Side-chain changes in a nanobody against a GIY-YIG nuclease family protein

The starting design is a 120-residue nanobody (VHH) that sets all three of its CDR loops against the helices and a neighbouring strand of a GIY-YIG nuclease family protein.

Starting design: QVQLQESGGGLVQPGGSLRLSCAASGFTSDYYTLSWVRQAPGEGREWVSSIMWRAGVTFYAKSVKGRFTIARDNVKNTLYLLMDSLKSDDTAVYYCAKVYNPTSRILESWGQGTQVTVSS

Target: MNWYLYLLECRGGSLYTGITTDVERRYAMHAAGKGARYTRLHPPERIALVVAFDSKSDALKAEYAIKRFSPAEKRRWIAEAGGAAGQPLTAQEDGHR

Folding the sequences together gives this model.
């Protein structure tokens, strides 16, 4: 089962970082005000980045590291990790191929 | 542009150790991810390990976890792969590669490779 790290661009230009097994469902919850306290106060406007991981543990490690970035650092990481189009990245393959 | 140059490969006996190096240059920021990937003769590329450069967060394929350690030297801008408890099926050309994300199979750029041979 794949775990995803995702970053949301929220109203006001802030970024929200989370992990989930289903990005579309989780985004819908945030957009409906049912996702997290932060996104109730700062509704999401788009998905800025999605990164796939083999396990929840790896996704949590990445989430912890990214949450410690400043907003400017997060945007630089999004630019390097997300590619030119800003679309969700391909789900990883078993064995990390 | 981004340039990656691997070194440190060689012949070792099973159970032995080896340290690979990758000299990295041409990056405009430190928010990239570097990976080690390997390719045995007649096989496709296999992801081995990755590091998110700025954060220092590391990831490992199941086949190498506990035996290999990925590390970085920010001053020398050099990536390392410390390989312990080597097995014959670790025999491959090892490449240092820039990837789009920590576990991506989509390589952006890579070096010439360095041969690791595990044989008695």
């Amino acid at each position: 089962m794949n775990w995803y790290l995702y970053l949301l661009e929220c109203r006001g230009g802030s970024l929200y970082t989370g992990i989930t097994t289903d990005v579309e469902r989780r985004y819908a919850m945030h957009a409906a005000g049912k996702g997290a306290r932060y996104t109730r106060l700062h509704p999401p406007e788009r998905i800025a980045l999605v990164v796939a991981f083999d396990s929840k543990s790896d996704a949590l490690k990445a989430e912890y590291a990214i949450k410690r970035f400043s907003p400017a650092e997060k945007r630089r990481w999004i630019a390097e990790a997300g590619g030119a189009a800003g679309q969700p990245l391909t789900a990883q393959e078993d064995g990390h191929r | 542009q981004v340039q990656l140059q691997e070194s440190g490969g060689g012949l070792v006996q099973p159970g032995g150790s080896l340290r690979l190096s990758c000299a990295a240059s041409g990056f405009t920021s430190d928010y990239y991810t570097l990976s080690w990937v390997r390719q045995a003769p007649g096989e496709g590329r296999e992801w081995v390990s990755s590091i998110m450069w700025r954060a220092g967060v590391t990831f490992y394929a199941k086949s190498v976890k506990g035996r290999f350690t990925i590390a970085r030297d920010n001053v020398k801008n050099t990536l390392y792969l410390l390989m312990d408890s080597l097995k014959s099926d670790d025999t491959a050309v090892y490449y240092c590669a820039k990837v789009y994300n920590p576990t991506s199979r989509i390589l952006e750029s890579w070096g010439q490779g360095t041969q690791v041979t595990v044989s008695s």

Every structure and every effect on binding described here comes from computer prediction, and none is measured. Residues are numbered sequentially along each chain, not by an antibody scheme.

In CDR1, Y31 lies against target F69, E73, R76 and W77. In CDR2, M52 touches target I66 and W77, R54 forms a salt bridge with target E73, and F59 rests on target F53, D58, K61 and A62. In CDR3, N101, P102 and T103 follow the target strand from V51 to F53, while K98 pairs with target E80. Each design is made from, and compared with, the best so far, called the reference.

1. What happens with M52→L in CDR2 and N101→S in CDR3? The pair is predicted to weaken binding, so the starting design remains the reference. There, M52 touches target I66 and W77, and N101 touches target V51. The variant cannot be placed reliably, which leaves its contacts unknown, and neither change can be blamed alone.

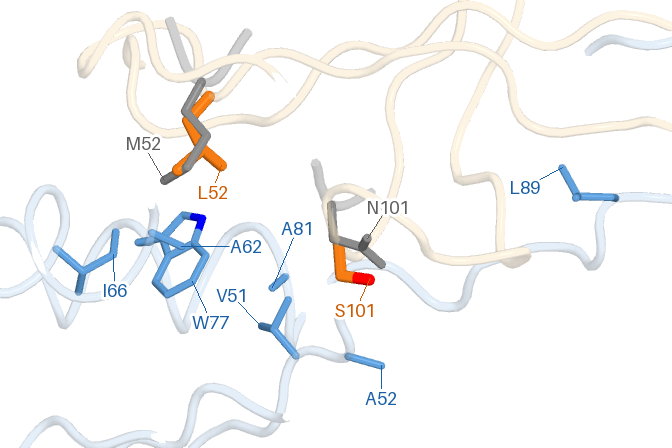
M52→L and N101→S near target V51, I66 and W77, with old side chains gray, new ones orange and target residues blue. The close-ups each come from a single predicted structure, whose polar contacts are dashed; some don't hold up in repeat predictions, and the text doesn't count them.

2. How do Y31→L in CDR1 and N101→V in CDR3 fare? They are predicted to strengthen binding, and both enter the new reference. L31 keeps target F69, E73 and R76 but gives up tyrosine's contact with W77 and hydrogen bond to E73. V101 still meets target V51, now as a nonpolar partner. The nanobody shifts, bringing M52 and A55 onto target A65 and I106 onto target R97, while K98 loses its salt bridge. Better nonpolar packing may explain the gain, though the share of each change is unknown.

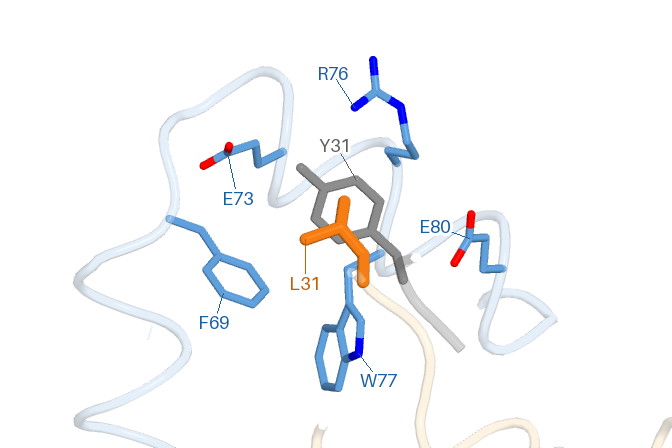
Y31→L beside target F69, E73, R76 and W77.

3. What does M52→I do? Predicted binding weakens, and the reference keeps methionine. M52 lies against target A65 and I66, whereas isoleucine only grazes A65. As the nanobody moves, L31 leaves target R76 and I106 leaves target R97. A side chain that branches near the backbone probably cannot match methionine's flexible reach toward this helix.

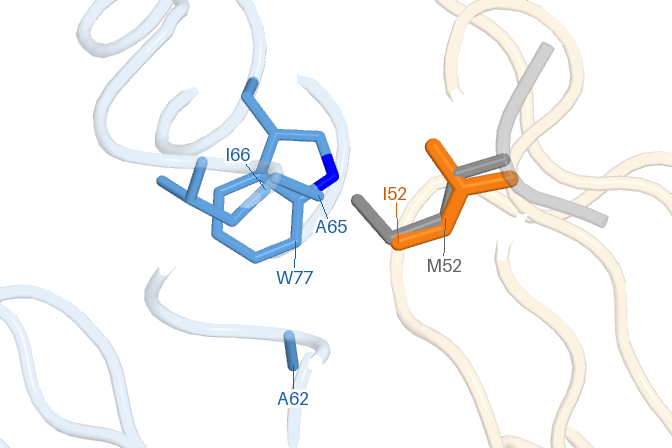
M52→I with target A62, A65, I66 and W77.

4. Does V99→I in CDR3 make a difference? Predicted binding stays about the same, and the change is not kept. Neither side chain makes a lasting contact with the target, which may be why the extra carbon matters little. The nanobody does shift, taking A55 off target A65 and I106 off target R97 at no evident cost.

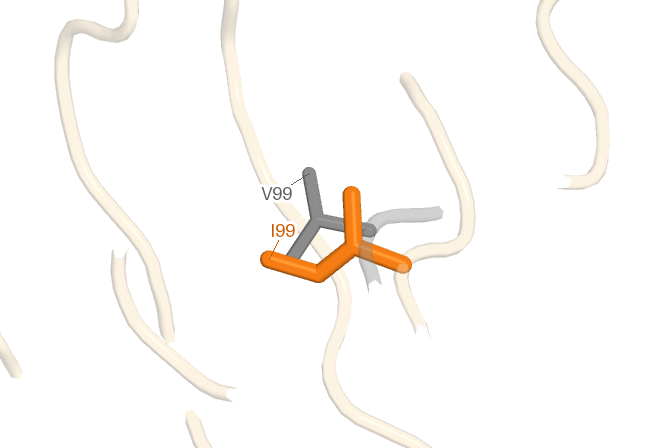
V99→I, with no target residue near enough to be drawn.

5. What about M52→V? This change is predicted to weaken binding greatly and is dropped. No dependable placement emerges for the variant. Valine is shorter than methionine and branched like isoleucine, so it plausibly fails to reach target A65 and I66 as M52 does.

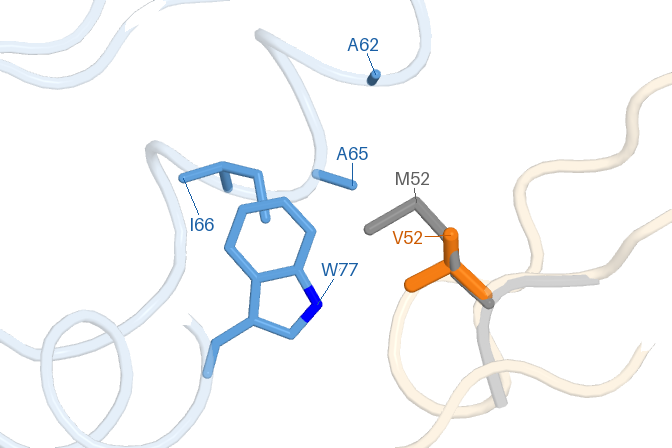
M52→V laid onto the earlier design's pose, near target A62, A65, I66 and W77.

6. What follows from Y100→W in CDR3? Binding is predicted to strengthen greatly, and this design becomes the reference. Tyrosine touches only target A81, while tryptophan lies against W77, E80 and A81 and adds a backbone hydrogen bond with W77. Its larger ring system appears to cover this helix more fully. The accompanying shift brings M52 onto target A62 and lets R54 touch target F69 and hydrogen bond to the backbone of target R68, although I106 leaves target R97.

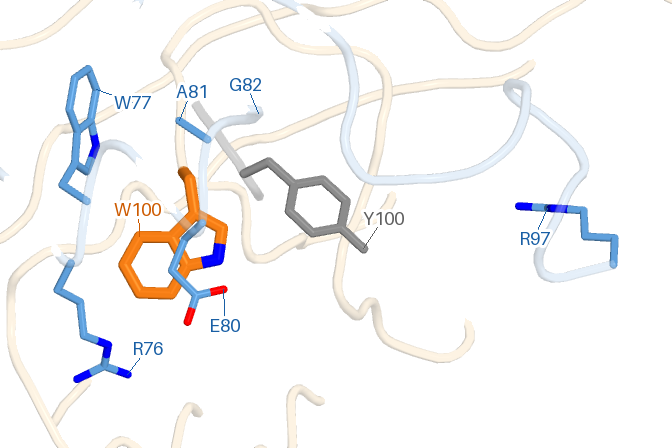
Y100→W beside target W77, E80 and A81.

7. How do S29→D in CDR1 and R54→S in CDR2 act together? They are predicted to weaken binding sharply, and neither is kept. D29 turns a glancing contact with target R76 into a salt bridge. S54, however, loses arginine's hold on target R68, F69 and E73. New CDR3 contacts with target W77, E80 and A91 do not compensate. Losing the long, positive arginine is the likelier cause, but it is not tested alone.

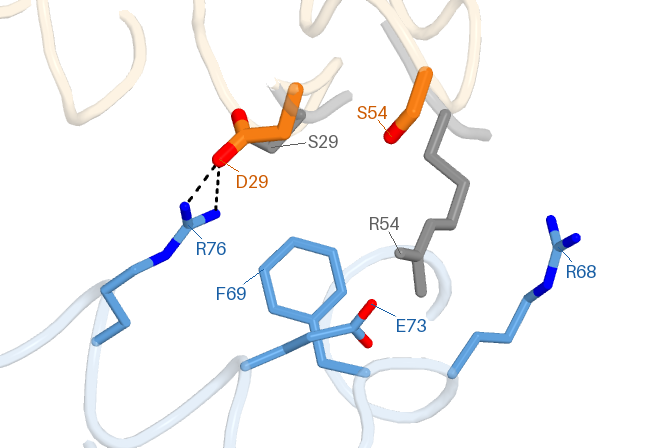
R54→S and S29→D with target R68, F69, E73 and R76.

8. What is the effect of F59→W in CDR2? It is predicted to weaken binding, so phenylalanine stays. Tryptophan keeps the contacts with target F53, D58, K61 and A62 and adds a hydrogen bond to the D58 backbone. Elsewhere, M52 trades target A62 for F69, and P102 loses target F53. The bulkier ring may disturb neighbouring packing by more than its hydrogen bond repays.

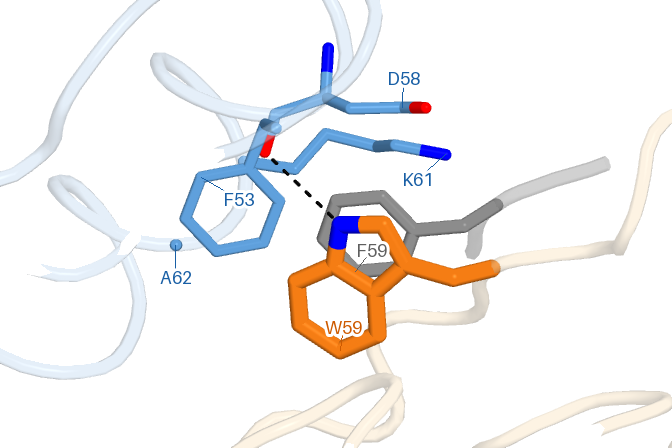
F59→W among target F53, D58, K61 and A62.

9. Where do F59→M and, in CDR3, E108→K lead? Predicted binding is much weaker, and the reference stands. E108 sits near the like charge of target E80, so lysine looks attractive, yet it hardly reaches that residue. M59 holds target F53 and D58 but loses K61 and A62, and R54 slips off target R68 and F69. Removing the flat aromatic ring may outweigh any relief of repulsion, though the changes are not separated.

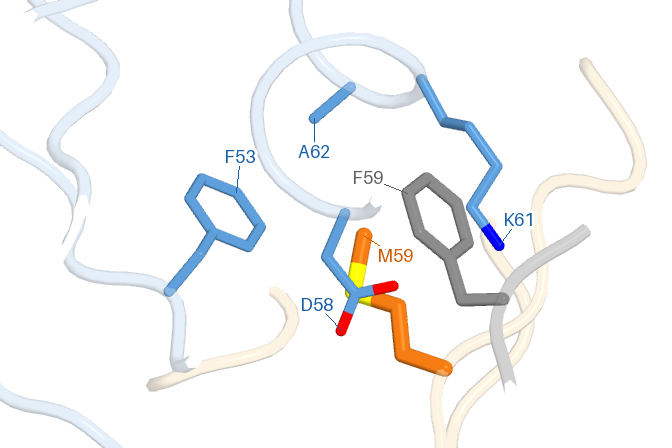
F59→M with target F53, D58, K61 and A62.

10. What comes of T28→N in CDR1 with W100→P? A large weakening of binding is predicted, and both are discarded. Position 28 only brushes target R76 either way. Proline touches target A81 and A84 but loses E80 and W77, including the backbone hydrogen bond. M52 and R54 also lose contacts, while T103 gains a hydrogen bond to the target A52 backbone. Proline's small ring and constrained backbone make it the likelier culprit.

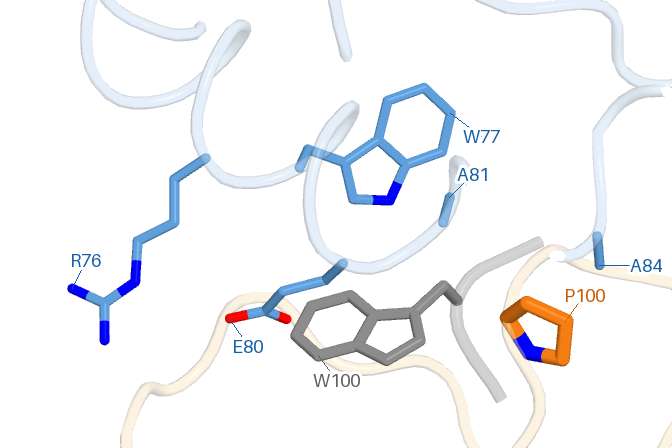
W100→P near target W77, E80, A81 and A84.

11. How does V101→T compare? It is predicted to leave binding essentially unchanged, and valine is retained. Threonine keeps target V51 and exchanges A81 for W77. Hydrogen bonds also appear from T28 to target R76 and from T103 to the target A52 backbone, without a net benefit. The similar shapes of valine and threonine may account for the tolerance.

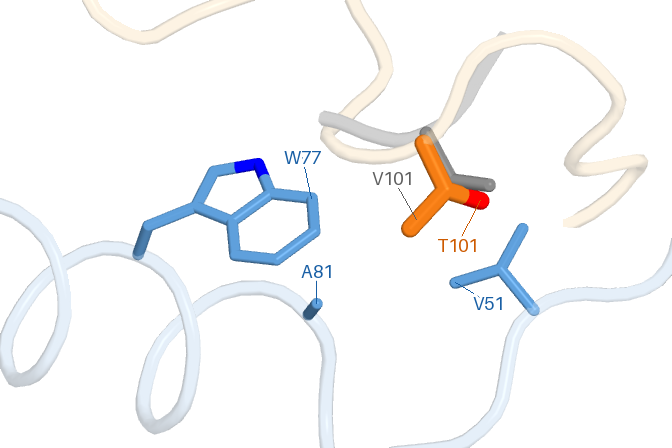
V101→T beside target V51, W77 and A81.

12. What does F59→L bring? It is predicted to weaken binding markedly and is not carried forward. Leucine keeps target D58 and K61 but loses F53 and A62, and in the shifted complex W100 no longer rests against target W77. Being hydrophobic seems insufficient here, since the site appears to suit the size and flatness of a phenyl ring.

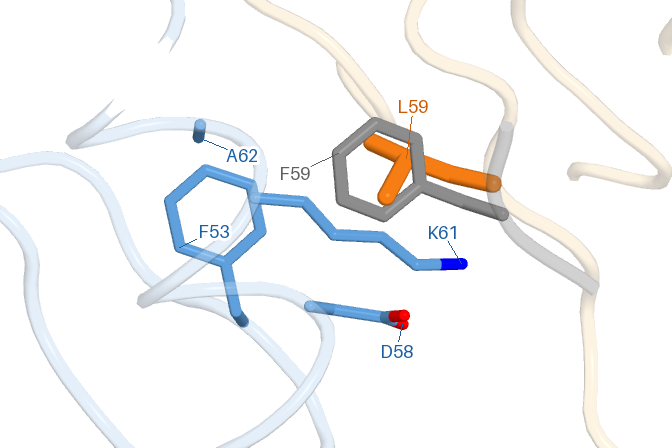
F59→L among target F53, D58, K61 and A62.

13. What happens with R105→W in CDR3? Binding is predicted to weaken, leaving the reference as it is. Arginine has no lasting target contact, while tryptophan reaches target L89 and E93. These added contacts do not explain the result, and they show that touching more of the target need not help.

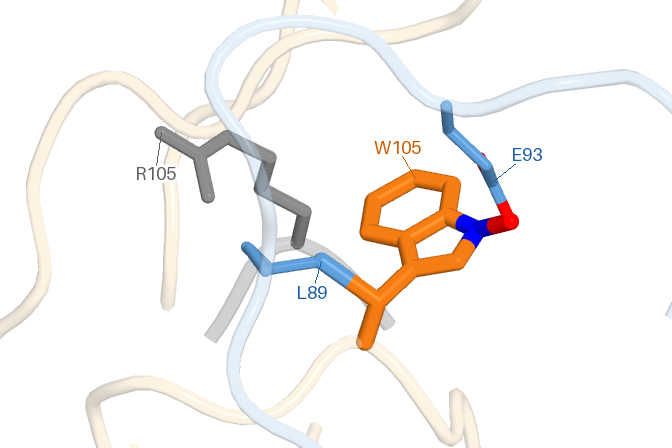
R105→W with target L89 and E93.

14. How does L31→D fare together with F59→L? Predicted binding falls steeply, and neither change is adopted. The variant has no trustworthy placement from which to read contacts. Aspartate would put a negative charge where L31 meets target F69 and the negative E73. However, F59→L is already very costly alone in design 12, so the effect of D31 remains uncertain.

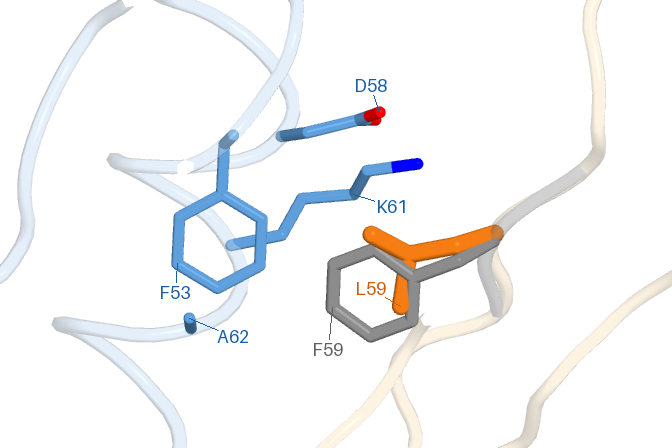
F59→L laid onto the earlier design's pose, near target F53, D58, K61 and A62.

15. What about L31→V with M52→D? The combination is predicted to weaken binding greatly and is set aside. Valine preserves the contacts with target F69 and E73. Aspartate only skims target A65, where methionine covers A62, A65 and I66. F59 also loses target F53, and W100 its backbone hydrogen bond, despite new CDR3 contacts with target R76 and W77. A short, charged side chain probably suits methionine's nonpolar patch poorly, though V31 may contribute.

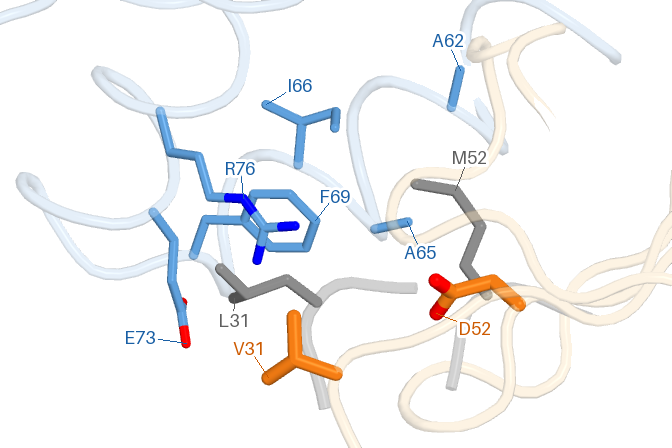
L31→V and M52→D with target A62, A65, I66, F69 and E73.

16. What does L31→P do? Much weaker binding is predicted, so leucine remains. Proline still touches target F69 and E73, and a shift brings W100 against target R76. The contacts offer no clear explanation. One possibility is that proline's rigid backbone distorts CDR1.

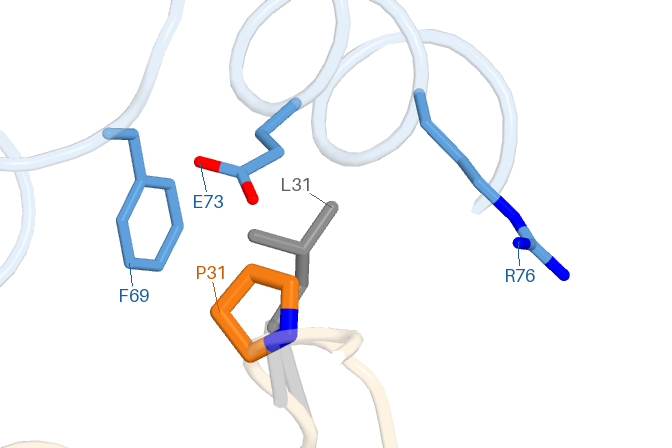
L31→P beside target F69, E73 and R76.

17. What follows from L31→Y, which restores the starting residue? It is predicted to weaken binding greatly, and the reference holds. L31 sits on target F69 and E73, but the tyrosine variant cannot be positioned with confidence. This single change supports leucine in the present setting. Tyrosine does fit in the starting design, so its bulk may conflict with the way the nanobody now sits.

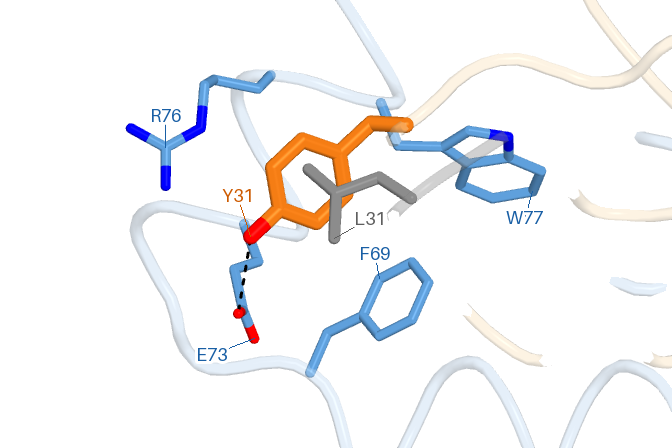
L31→Y with target F69, E73, R76 and W77.

18. How do S29→K and F59→W behave together? They are predicted to weaken binding severely, and neither is kept. Lysine loses serine's faint contact with target R76, perhaps through charge repulsion. W59 makes the same contacts as in design 8. The nanobody shifts, gaining a salt bridge from its K65 to target D58 and a contact from V101 to target W77, while CDR2 loses contacts at M52, R54 and A55. The loss exceeds that of F59→W alone, suggesting that K29 adds to the cost.

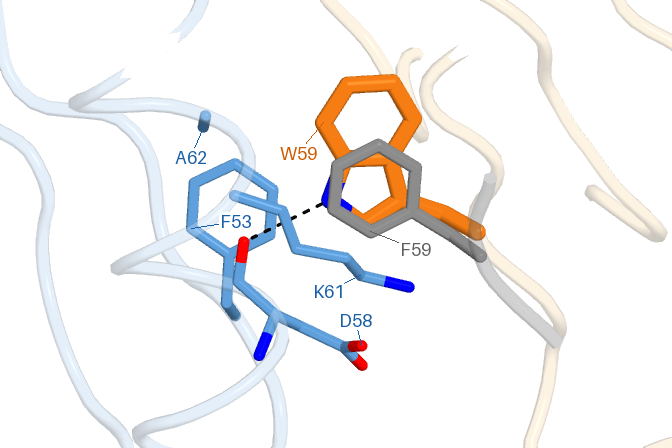
F59→W near target F53, D58, K61 and A62.

The best design overall is design 6, which carries Y31→L, Y100→W and N101→V. It is predicted to bind far more strongly than the starting design, and its interface is modelled with confidence.

Final design: QVQLQESGGGLVQPGGSLRLSCAASGFTSDLYTLSWVRQAPGEGREWVSSIMWRAGVTFYAKSVKGRFTIARDNVKNTLYLLMDSLKSDDTAVYYCAKVWVPTSRILESWGQGTQVTVSS

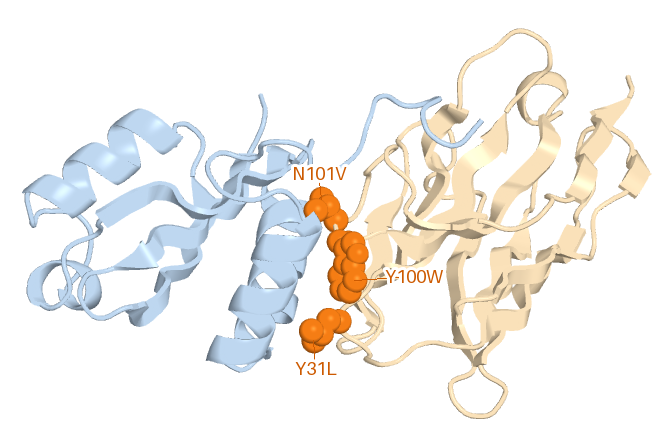
The whole final complex, with the target pale blue, the nanobody pale orange and the side chains that differ from the start as orange spheres.

For this target, the predictions favor closely fitted nonpolar side chains supported by polar contacts. In CDR2, they favor flexible methionine at 52 against target A62, A65 and I66, and phenylalanine at 59 against target F53, D58, K61 and A62. Arginine at 54, which links target R68, F69 and E73, appears worth keeping, although its replacement is tested only in a pair. In CDR3, they favor a broad tryptophan at 100 over target W77, E80 and A81, with a small branched residue, valine or threonine, at 101 beside target V51. In CDR1, they favor leucine at 31 against target F69 and E73.

The predictions argue against short or branched side chains at binder position 52, larger or nonaromatic ones at 59, and proline or tyrosine at 31. Paired changes also cast doubt on aspartate at 52, proline at 100 and lysine at 29. Throughout, they give little reward for an extra hydrogen bond or salt bridge that comes at the expense of the central contacts.